# Designing a nanobody against the Bacillaceae UPF0738 protein MJG50_12915

Target sequence, possibly one domain of the protein: MQKHIEINNFQLLNDKLMLEGNCSNISTDSLKASGQMLVDSDSYAFIYKLENEQEYIYVRLTIELWTALKNVINNRLPVVLQLNGLKIELENIIEELTYLISNIEGNANYGEEMVAKVEEAFL

Starting nanobody sequence: QLQLVESGGGLVQAGGSLRLSCTASGSAKVMGWFRQGPGKEREFVASIYIRIGVTYYVDSVKGRFTISRDNAKNTLYLQMNSLKSEDTAVYYCAAKIRGYQREFDHWGKGTRVTVSS

Predicted structure:
Amino acid sequence: MQKHIEINNFQLLNDKLMLEGNCSNISTDSLKASGQMLVDSDSYAFIYKLENEQEYIYVRLTIELWTALKNVINNRLPVVLQLNGLKIELENIIEELTYLISNIEGNANYGEEMVAKVEEAFL
Amino acid sequence: QLQLVESGGGLVQAGGSLRLSCTASGSAKVMGWFRQGPGKEREFVASIYIRIGVTYYVDSVKGRFTISRDNAKNTLYLQMNSLKSEDTAVYYCAAKIRGYQREFDHWGKGTRVTVSS
Repeated sequence: MQKHIEINNFQLLNDKLMLEGNCSNISTDSLKASGQMLVDSDSYAFIYKLENEQEYIYVRLTIELWTALKNVINNRLPVVLQLNGLKIELENIIEELTYLISNIEGNANYGEEMVAKVEEAFL
Repeated sequence: QLQLVESGGGLVQAGGSLRLSCTASGSAKVMGWFRQGPGKEREFVASIYIRIGVTYYVDSVKGRFTISRDNAKNTLYLQMNSLKSEDTAVYYCAAKIRGYQREFDHWGKGTRVTVSS
């Protein structure tokens, strides 16, 4: 079963976006940012991949975060995930996110509603 | 076929400024500038994601060059300030029509910039 981290709180500061996630049964030992993102068009989420020595862990960035992510892009802010006292910068997020947004723009393969929501939030 | 036509190249003294233009015949998702100096390989200079507006620059031009566009004229610009002899090159306009491609696939013929000392 793929392990996921849901974001249950976030705070946009002048110098960064802080994300708070909760996870159970996930080892934080050697946990690090992969610098890679995916799209989950069925659930209207961008996925940031974390990794440890055993597996990938998917951080889900759902629609309620997209306004904050637009600000991250516009102001080139770092994004930091806080997870059980551990802080991880989500490296390369702006580059990956802009690439994924450009893939989705006008691309019916992602589904009409996903395309419309992404264009509204980011374009 | 998307056509890209550059203009604005020329001879300029070091420390001077020059603005390049690239007129596009159609829409693109990403546009940018590349350059090729004497005896060198073509290198990336700057790009802009047209709709989201995010820009990228090679480190050697940050703070000196500005990429921008005029939507009404469908024209991409490169404002080059504080020019140096190492900026001497043929400058190429480039575009990506599809977002999923990582490489630019449409190219102009280039415009020559010569920076004299």

The site on MJG50_12915 is mostly helical. Target T98, Y99, S102 and N103 form its middle, surrounded by acidic E95, E96, E105 and E119 and a hydrophobic patch of I73, I101 and L123. Numbering is sequential along each chain and follows no antibody scheme. All structures and outcomes here are computed predictions, not measurements.

## Trial 1

Problem: Binder Y56, at the end of CDR2, rests against target E95 and hydrogen-bonds to target T98. What does Y56R do?

Solution: It is predicted to be helpful and becomes the current lead. R56 forms a salt bridge with target E95, and binder Y49 gains contact with target T98. The benefit may owe as much to removing the ring as to adding charge.

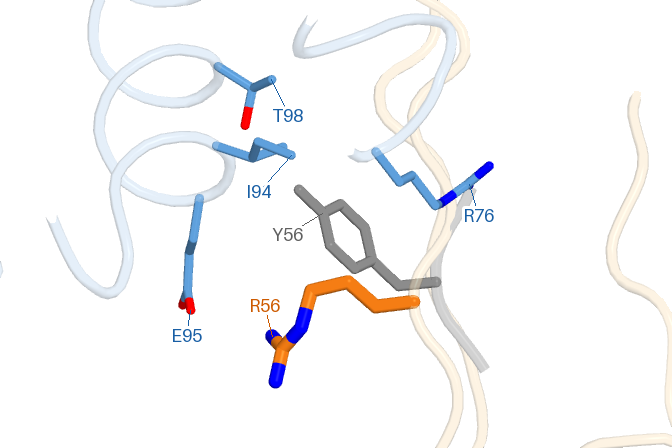
Y56R near target E95 and T98, with the old side chain gray, the new one orange and target residues blue. Here and below, any dashes link polar atoms that lie close in one sampled model; only those that persist from model to model count as bonds in the text.

## Trial 2

Problem: Binder K29, in CDR1, hydrogen-bonds to the backbone of target S102 and E105. Binder I52 meets the hydrophobic patch, and Y100, in CDR3, touches target Y99, N107 and Y110. How does K29V/I52L/Y100H fare?

Solution: It ranks worse. L52 stays on the patch and H100 meets target N103, but V29 merely leans on target S102. Losing lysine's hydrogen bonds may matter, though no replacement is isolated.

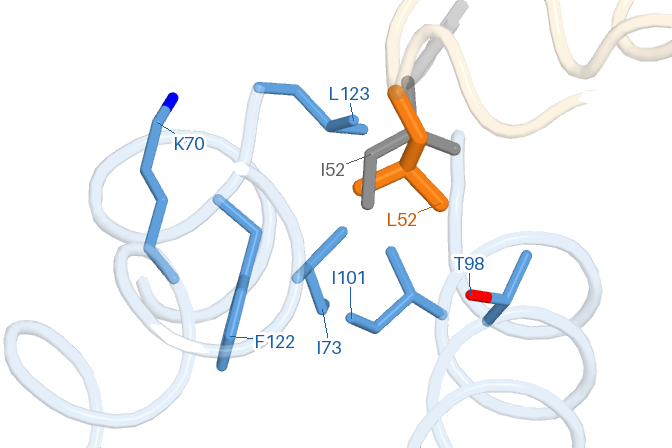
I52L among target I73, T98, I101 and L123.

## Trial 3

Problem: Binder T55 hydrogen-bonds to target R76, binder K96 has no lasting partner, and binder Y100 touches target Y99, N107 and Y110. What follows from T55V/K96R/Y100Q?

Solution: This is a better predicted binder, and all three replacements are kept. R96 lies against target Y99 and hydrogen-bonds to target S102, which may outweigh V55 and Q100 only grazing the target.

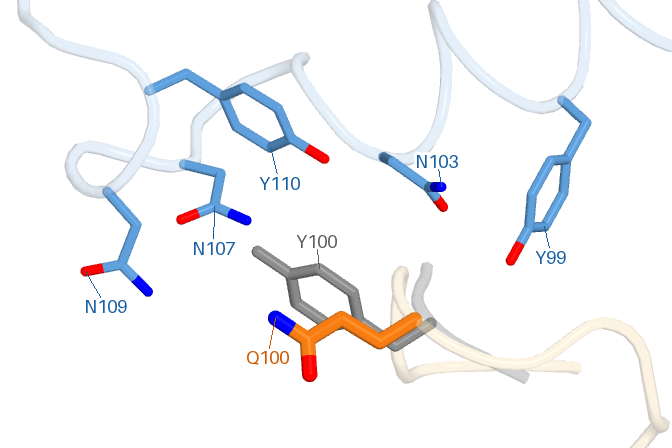
Y100Q beside target Y99, N103, N107 and Y110.

## Trial 4

Problem: Binder Y49 and R96 both contact target Y99 and S102, while binder Q100 skims target Y99 and N103. How does Y49F/R96I/Q100Y compare?

Solution: It ranks far worse, with no reliable binding arrangement. Stripping polar groups from two central residues is one possible cause.

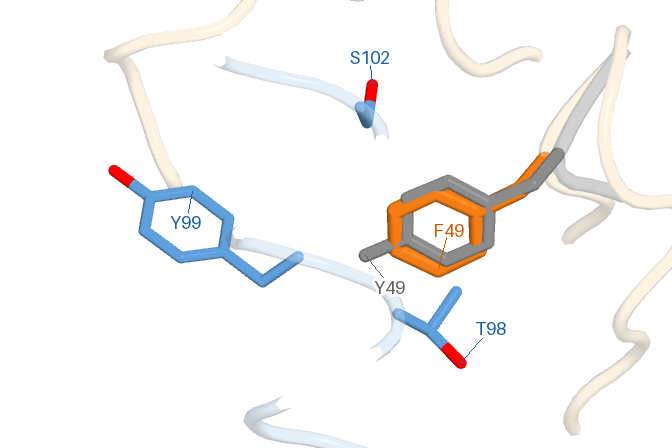
Y49F beside target T98, Y99 and S102.

## Trial 5

Problem: Binder R96 contacts target Y99 and S102. What happens with R96K alone?

Solution: The reversal is predicted to be harmful. Lysine keeps the charge but holds neither contact, suggesting that arginine's reach and broad hydrogen-bonding tip are what count.

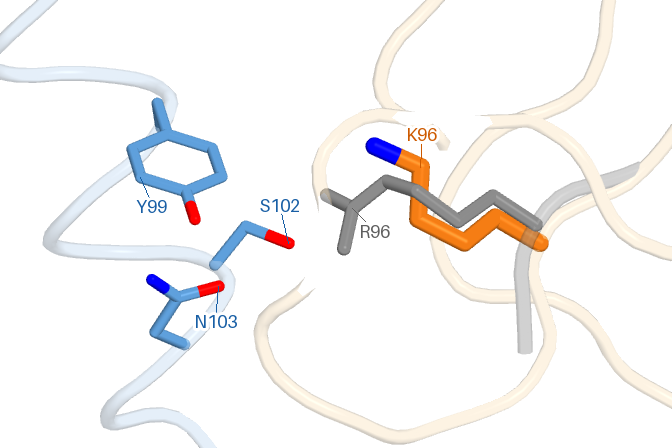
R96K near target Y99, S102 and N103.

## Trial 6

Problem: Binder R51 touches target E105 and L123 and pairs with target E119. Binder I52 meets the hydrophobic patch, and binder R102 pairs with target E96. What does R51S/I52L/R102K do?

Solution: It is predicted to be strongly deleterious, and the nanobody cannot be placed confidently. Disturbing two salt bridges at once may be responsible.

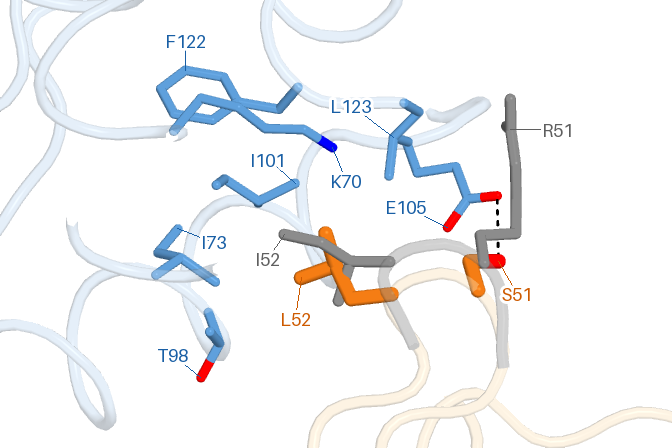
R51S and I52L near target I73, E105 and L123.

## Trial 7

Problem: Binder I52 sits against target I73 and L123, while binder V55 and G99 graze target R76 and N103, respectively. Where does I52T/V55T/G99D rank?

Solution: It ranks far worse, yielding no dependable complex. Polar threonine may suit the hydrophobic patch poorly, or aspartate may be unwelcome at an already acidic site.

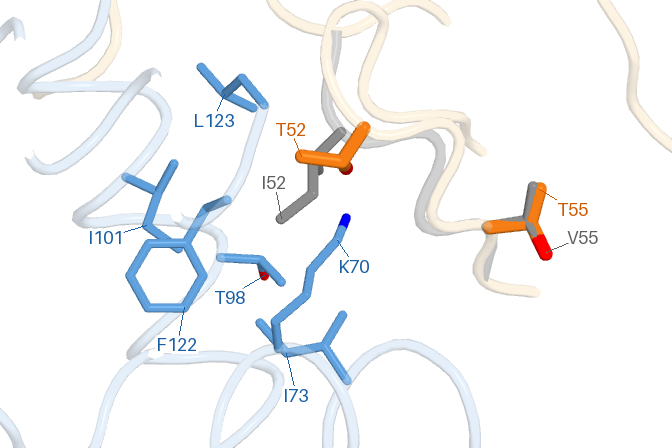
I52T and V55T laid onto the earlier design's pose, with target I73, I101 and L123.

## Trial 8

Problem: Binder R56 forms a salt bridge with target E95. What is the effect of R56H?

Solution: The variant is inferior by the score. Histidine touches target E95 without the salt bridge and, like the original tyrosine, brings a ring that may fit awkwardly.

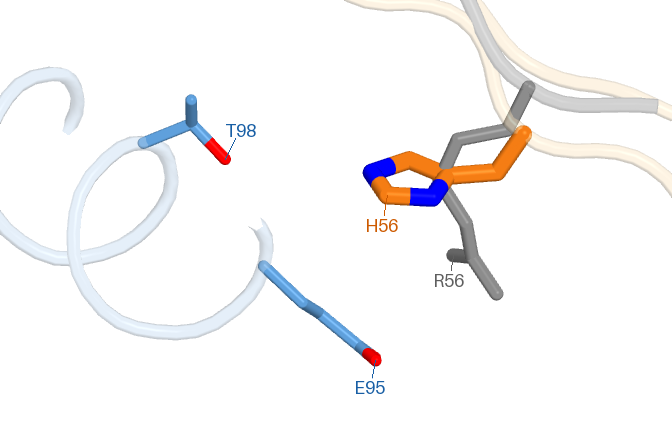
R56H beside target E95 and T98.

## Trial 9

Problem: Binder R51, in CDR2, lies along target E105 and L123 and pairs with target E119. How does R51L fare?

Solution: It is a much poorer predicted binder, with no trustworthy placement. Leucine offers packing but no charge, so this acidic corner probably needs a long, positive side chain.

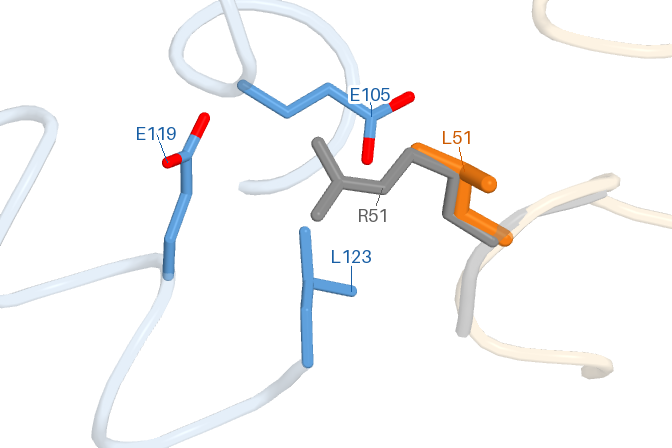
R51L near target E105, E119 and L123.

## Trial 10

Problem: Binder Y49 covers target T98, Y99 and S102. What does Y49E do?

Solution: It is predicted to be very harmful, leaving the binding mode unresolved. Glutamate likely cannot match the ring's broad contact with the helix, and it adds negative charge to an acidic neighborhood.

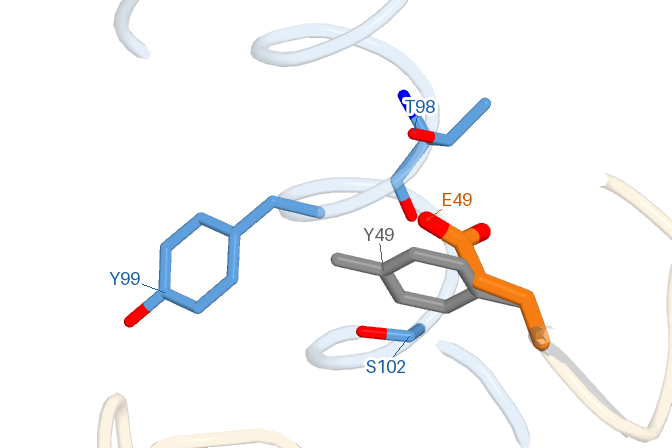
Y49E laid onto the earlier design's pose, with target T98, Y99 and S102.

## Trial 11

Problem: Binder G99, in CDR3, only brushes target N103. What comes of G99T?

Solution: It ranks far better and becomes the current lead. Threonine nestles against target N103, plausibly filling empty space while making the loop less flexible.

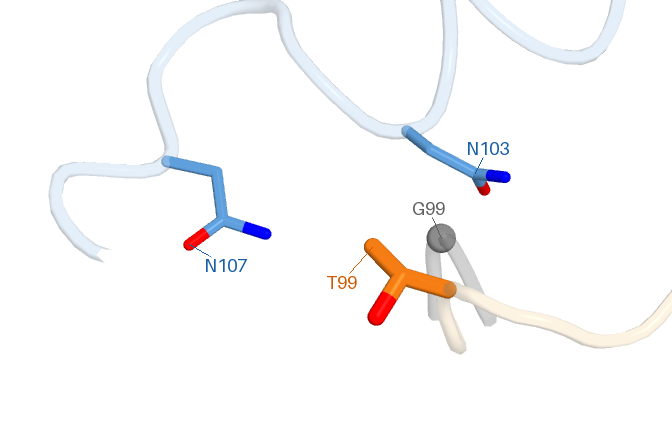
G99T beside target N103 and N107.

## Trial 12

Problem: Binder Y49 covers the central helix, binder R51 pairs with target E119, and binder Q100 now hydrogen-bonds to target N103 and Y110. How does Y49K/R51G/Q100V compare?

Solution: It is far inferior by the score, and no convincing complex emerges. The single replacements at binder positions 49 and 51 suggest that either loss could suffice.

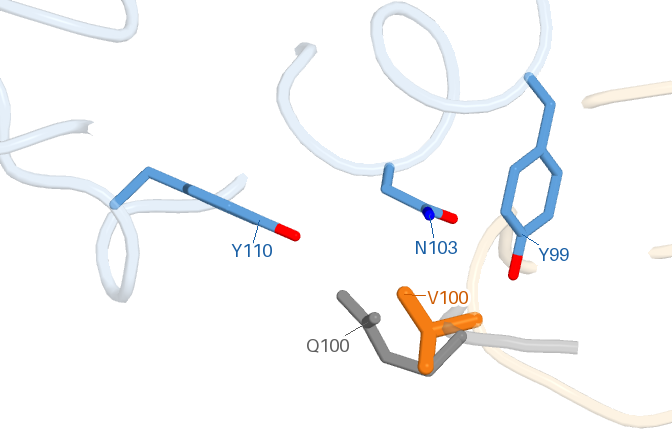
Q100V laid onto the earlier design's pose, with target Y99, N103 and Y110.

## Trial 13

Problem: Binder R96 hydrogen-bonds to target S102. What happens with R96P?

Solution: It is predicted to be highly deleterious. Proline finds no stable partner, binder T99 leaves target N103, and binder R51 switches its salt bridge from target E119 to E105. Besides losing a hydrogen bond, it may distort CDR3.

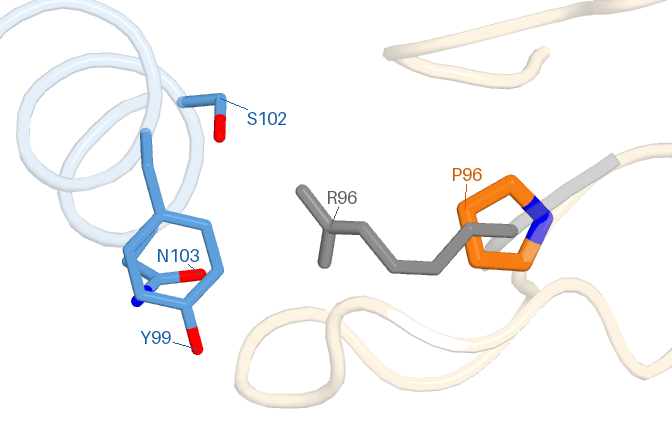
R96P near target Y99, S102 and N103.

## Trial 14

Problem: Binder R56 still pairs with target E95. What does R56G do?

Solution: It is predicted to be neutral, and the current lead keeps R56. Glycine makes no lasting contact, so the salt bridge appears dispensable. Avoiding a ring here may matter more.

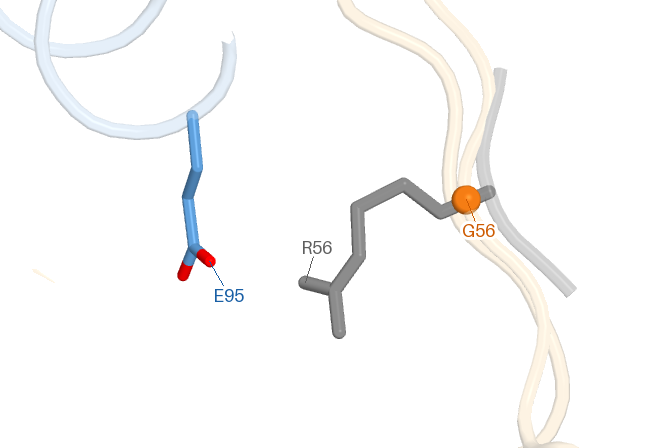
R56G beside target E95.

## Trial 15

Problem: Binder Y49 covers the central helix, binder V55 grazes target R76, and binder R96 hydrogen-bonds to target S102. Where does Y49F/V55T/R96I rank?

Solution: It ranks worse. F49 preserves the ring's contacts and T55 makes a backbone hydrogen bond with target R76, but I96 disengages and binder T99 loses target N103. Those CDR3 losses are a plausible cause.

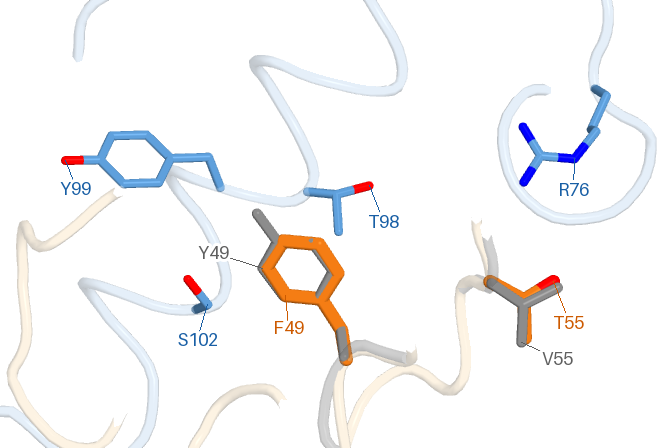
Y49F and V55T with target R76, T98, Y99 and S102.

## Trial 16

Problem: Binder I52 touches target I73, T98 and L123, binder R56 pairs with target E95, and binder T99 meets target N103. What follows from I52L/R56Y/T99G?

Solution: The result is a much poorer predicted binder. L52 trades target I73 for I101 and F122, Y56 hydrogen-bonds to target T98, and G99 scarcely reaches target N103. Undoing two earlier gains probably explains much of the drop.

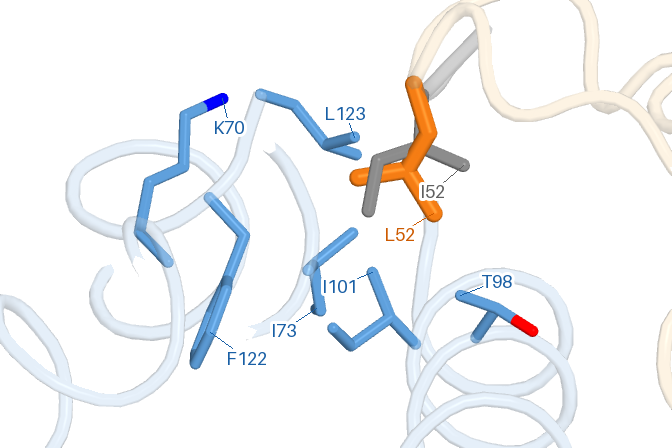
I52L among target I73, I101, F122 and L123.

## Trial 17

Problem: Binder V55 makes only glancing contact with target R76. How does V55I fare?

Solution: It is predicted to be harmless but brings no gain, so V55 stays. Isoleucine has no persistent target contact, which may explain the indifference.

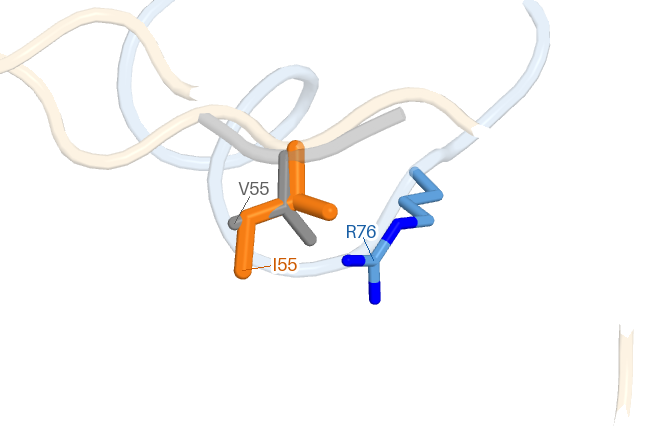
V55I near target R76.

## Trial 18

Problem: Binder R102, in CDR3, pairs with target E96 and rests on target Y99. What does R102T do?

Solution: It ranks far worse, and its placement is uncertain. Short, uncharged threonine probably cannot supply either interaction.

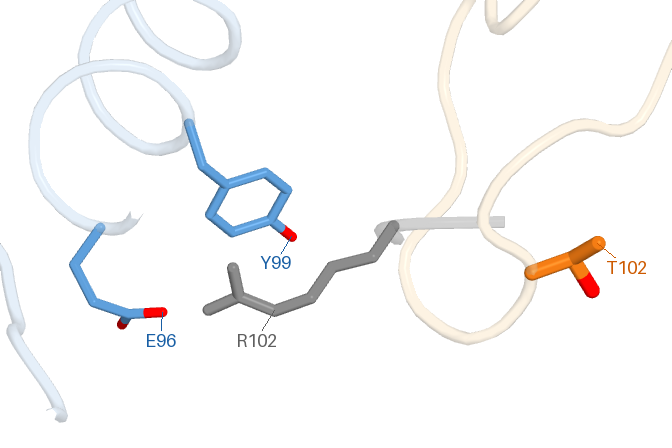
R102T laid onto the earlier design's pose, with target E96 and Y99.

## What this target wants

The best design comes from trial 11. It carries T55V/Y56R/K96R/G99T/Y100Q and ranks far better than the start.

Final sequence: QLQLVESGGGLVQAGGSLRLSCTASGSAKVMGWFRQGPGKEREFVASIYIRIGVVRYVDSVKGRFTISRDNAKNTLYLQMNSLKSEDTAVYYCAARIRTQQREFDHWGKGTRVTVSS

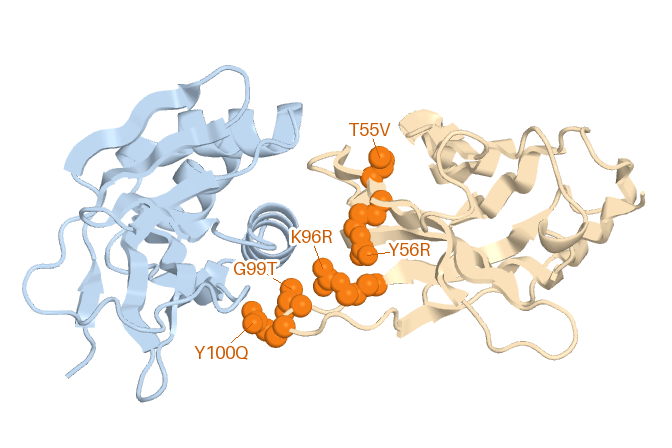
The whole final complex, with the target pale blue, the binder pale orange and side chains that differ from the start as orange spheres.

The predictions favor arginine at three binder positions: 51 for target E119, 102 for target E96 and Y99, and 96 for target S102. They also favor an aromatic ring at binder position 49, against the central helix, and threonine at binder position 99, against target N103.

Binder K29 beside target E105, I52 on the hydrophobic patch and Q100 beside target N103 and Y110 also support the modeled interface, though none is tested alone. Binder position 55 accepts valine or isoleucine, and 56 accepts arginine or glycine.

The predictions disfavor shortening the three key arginines, putting an acid at binder position 49, placing a ring at 56 or returning 99 to glycine.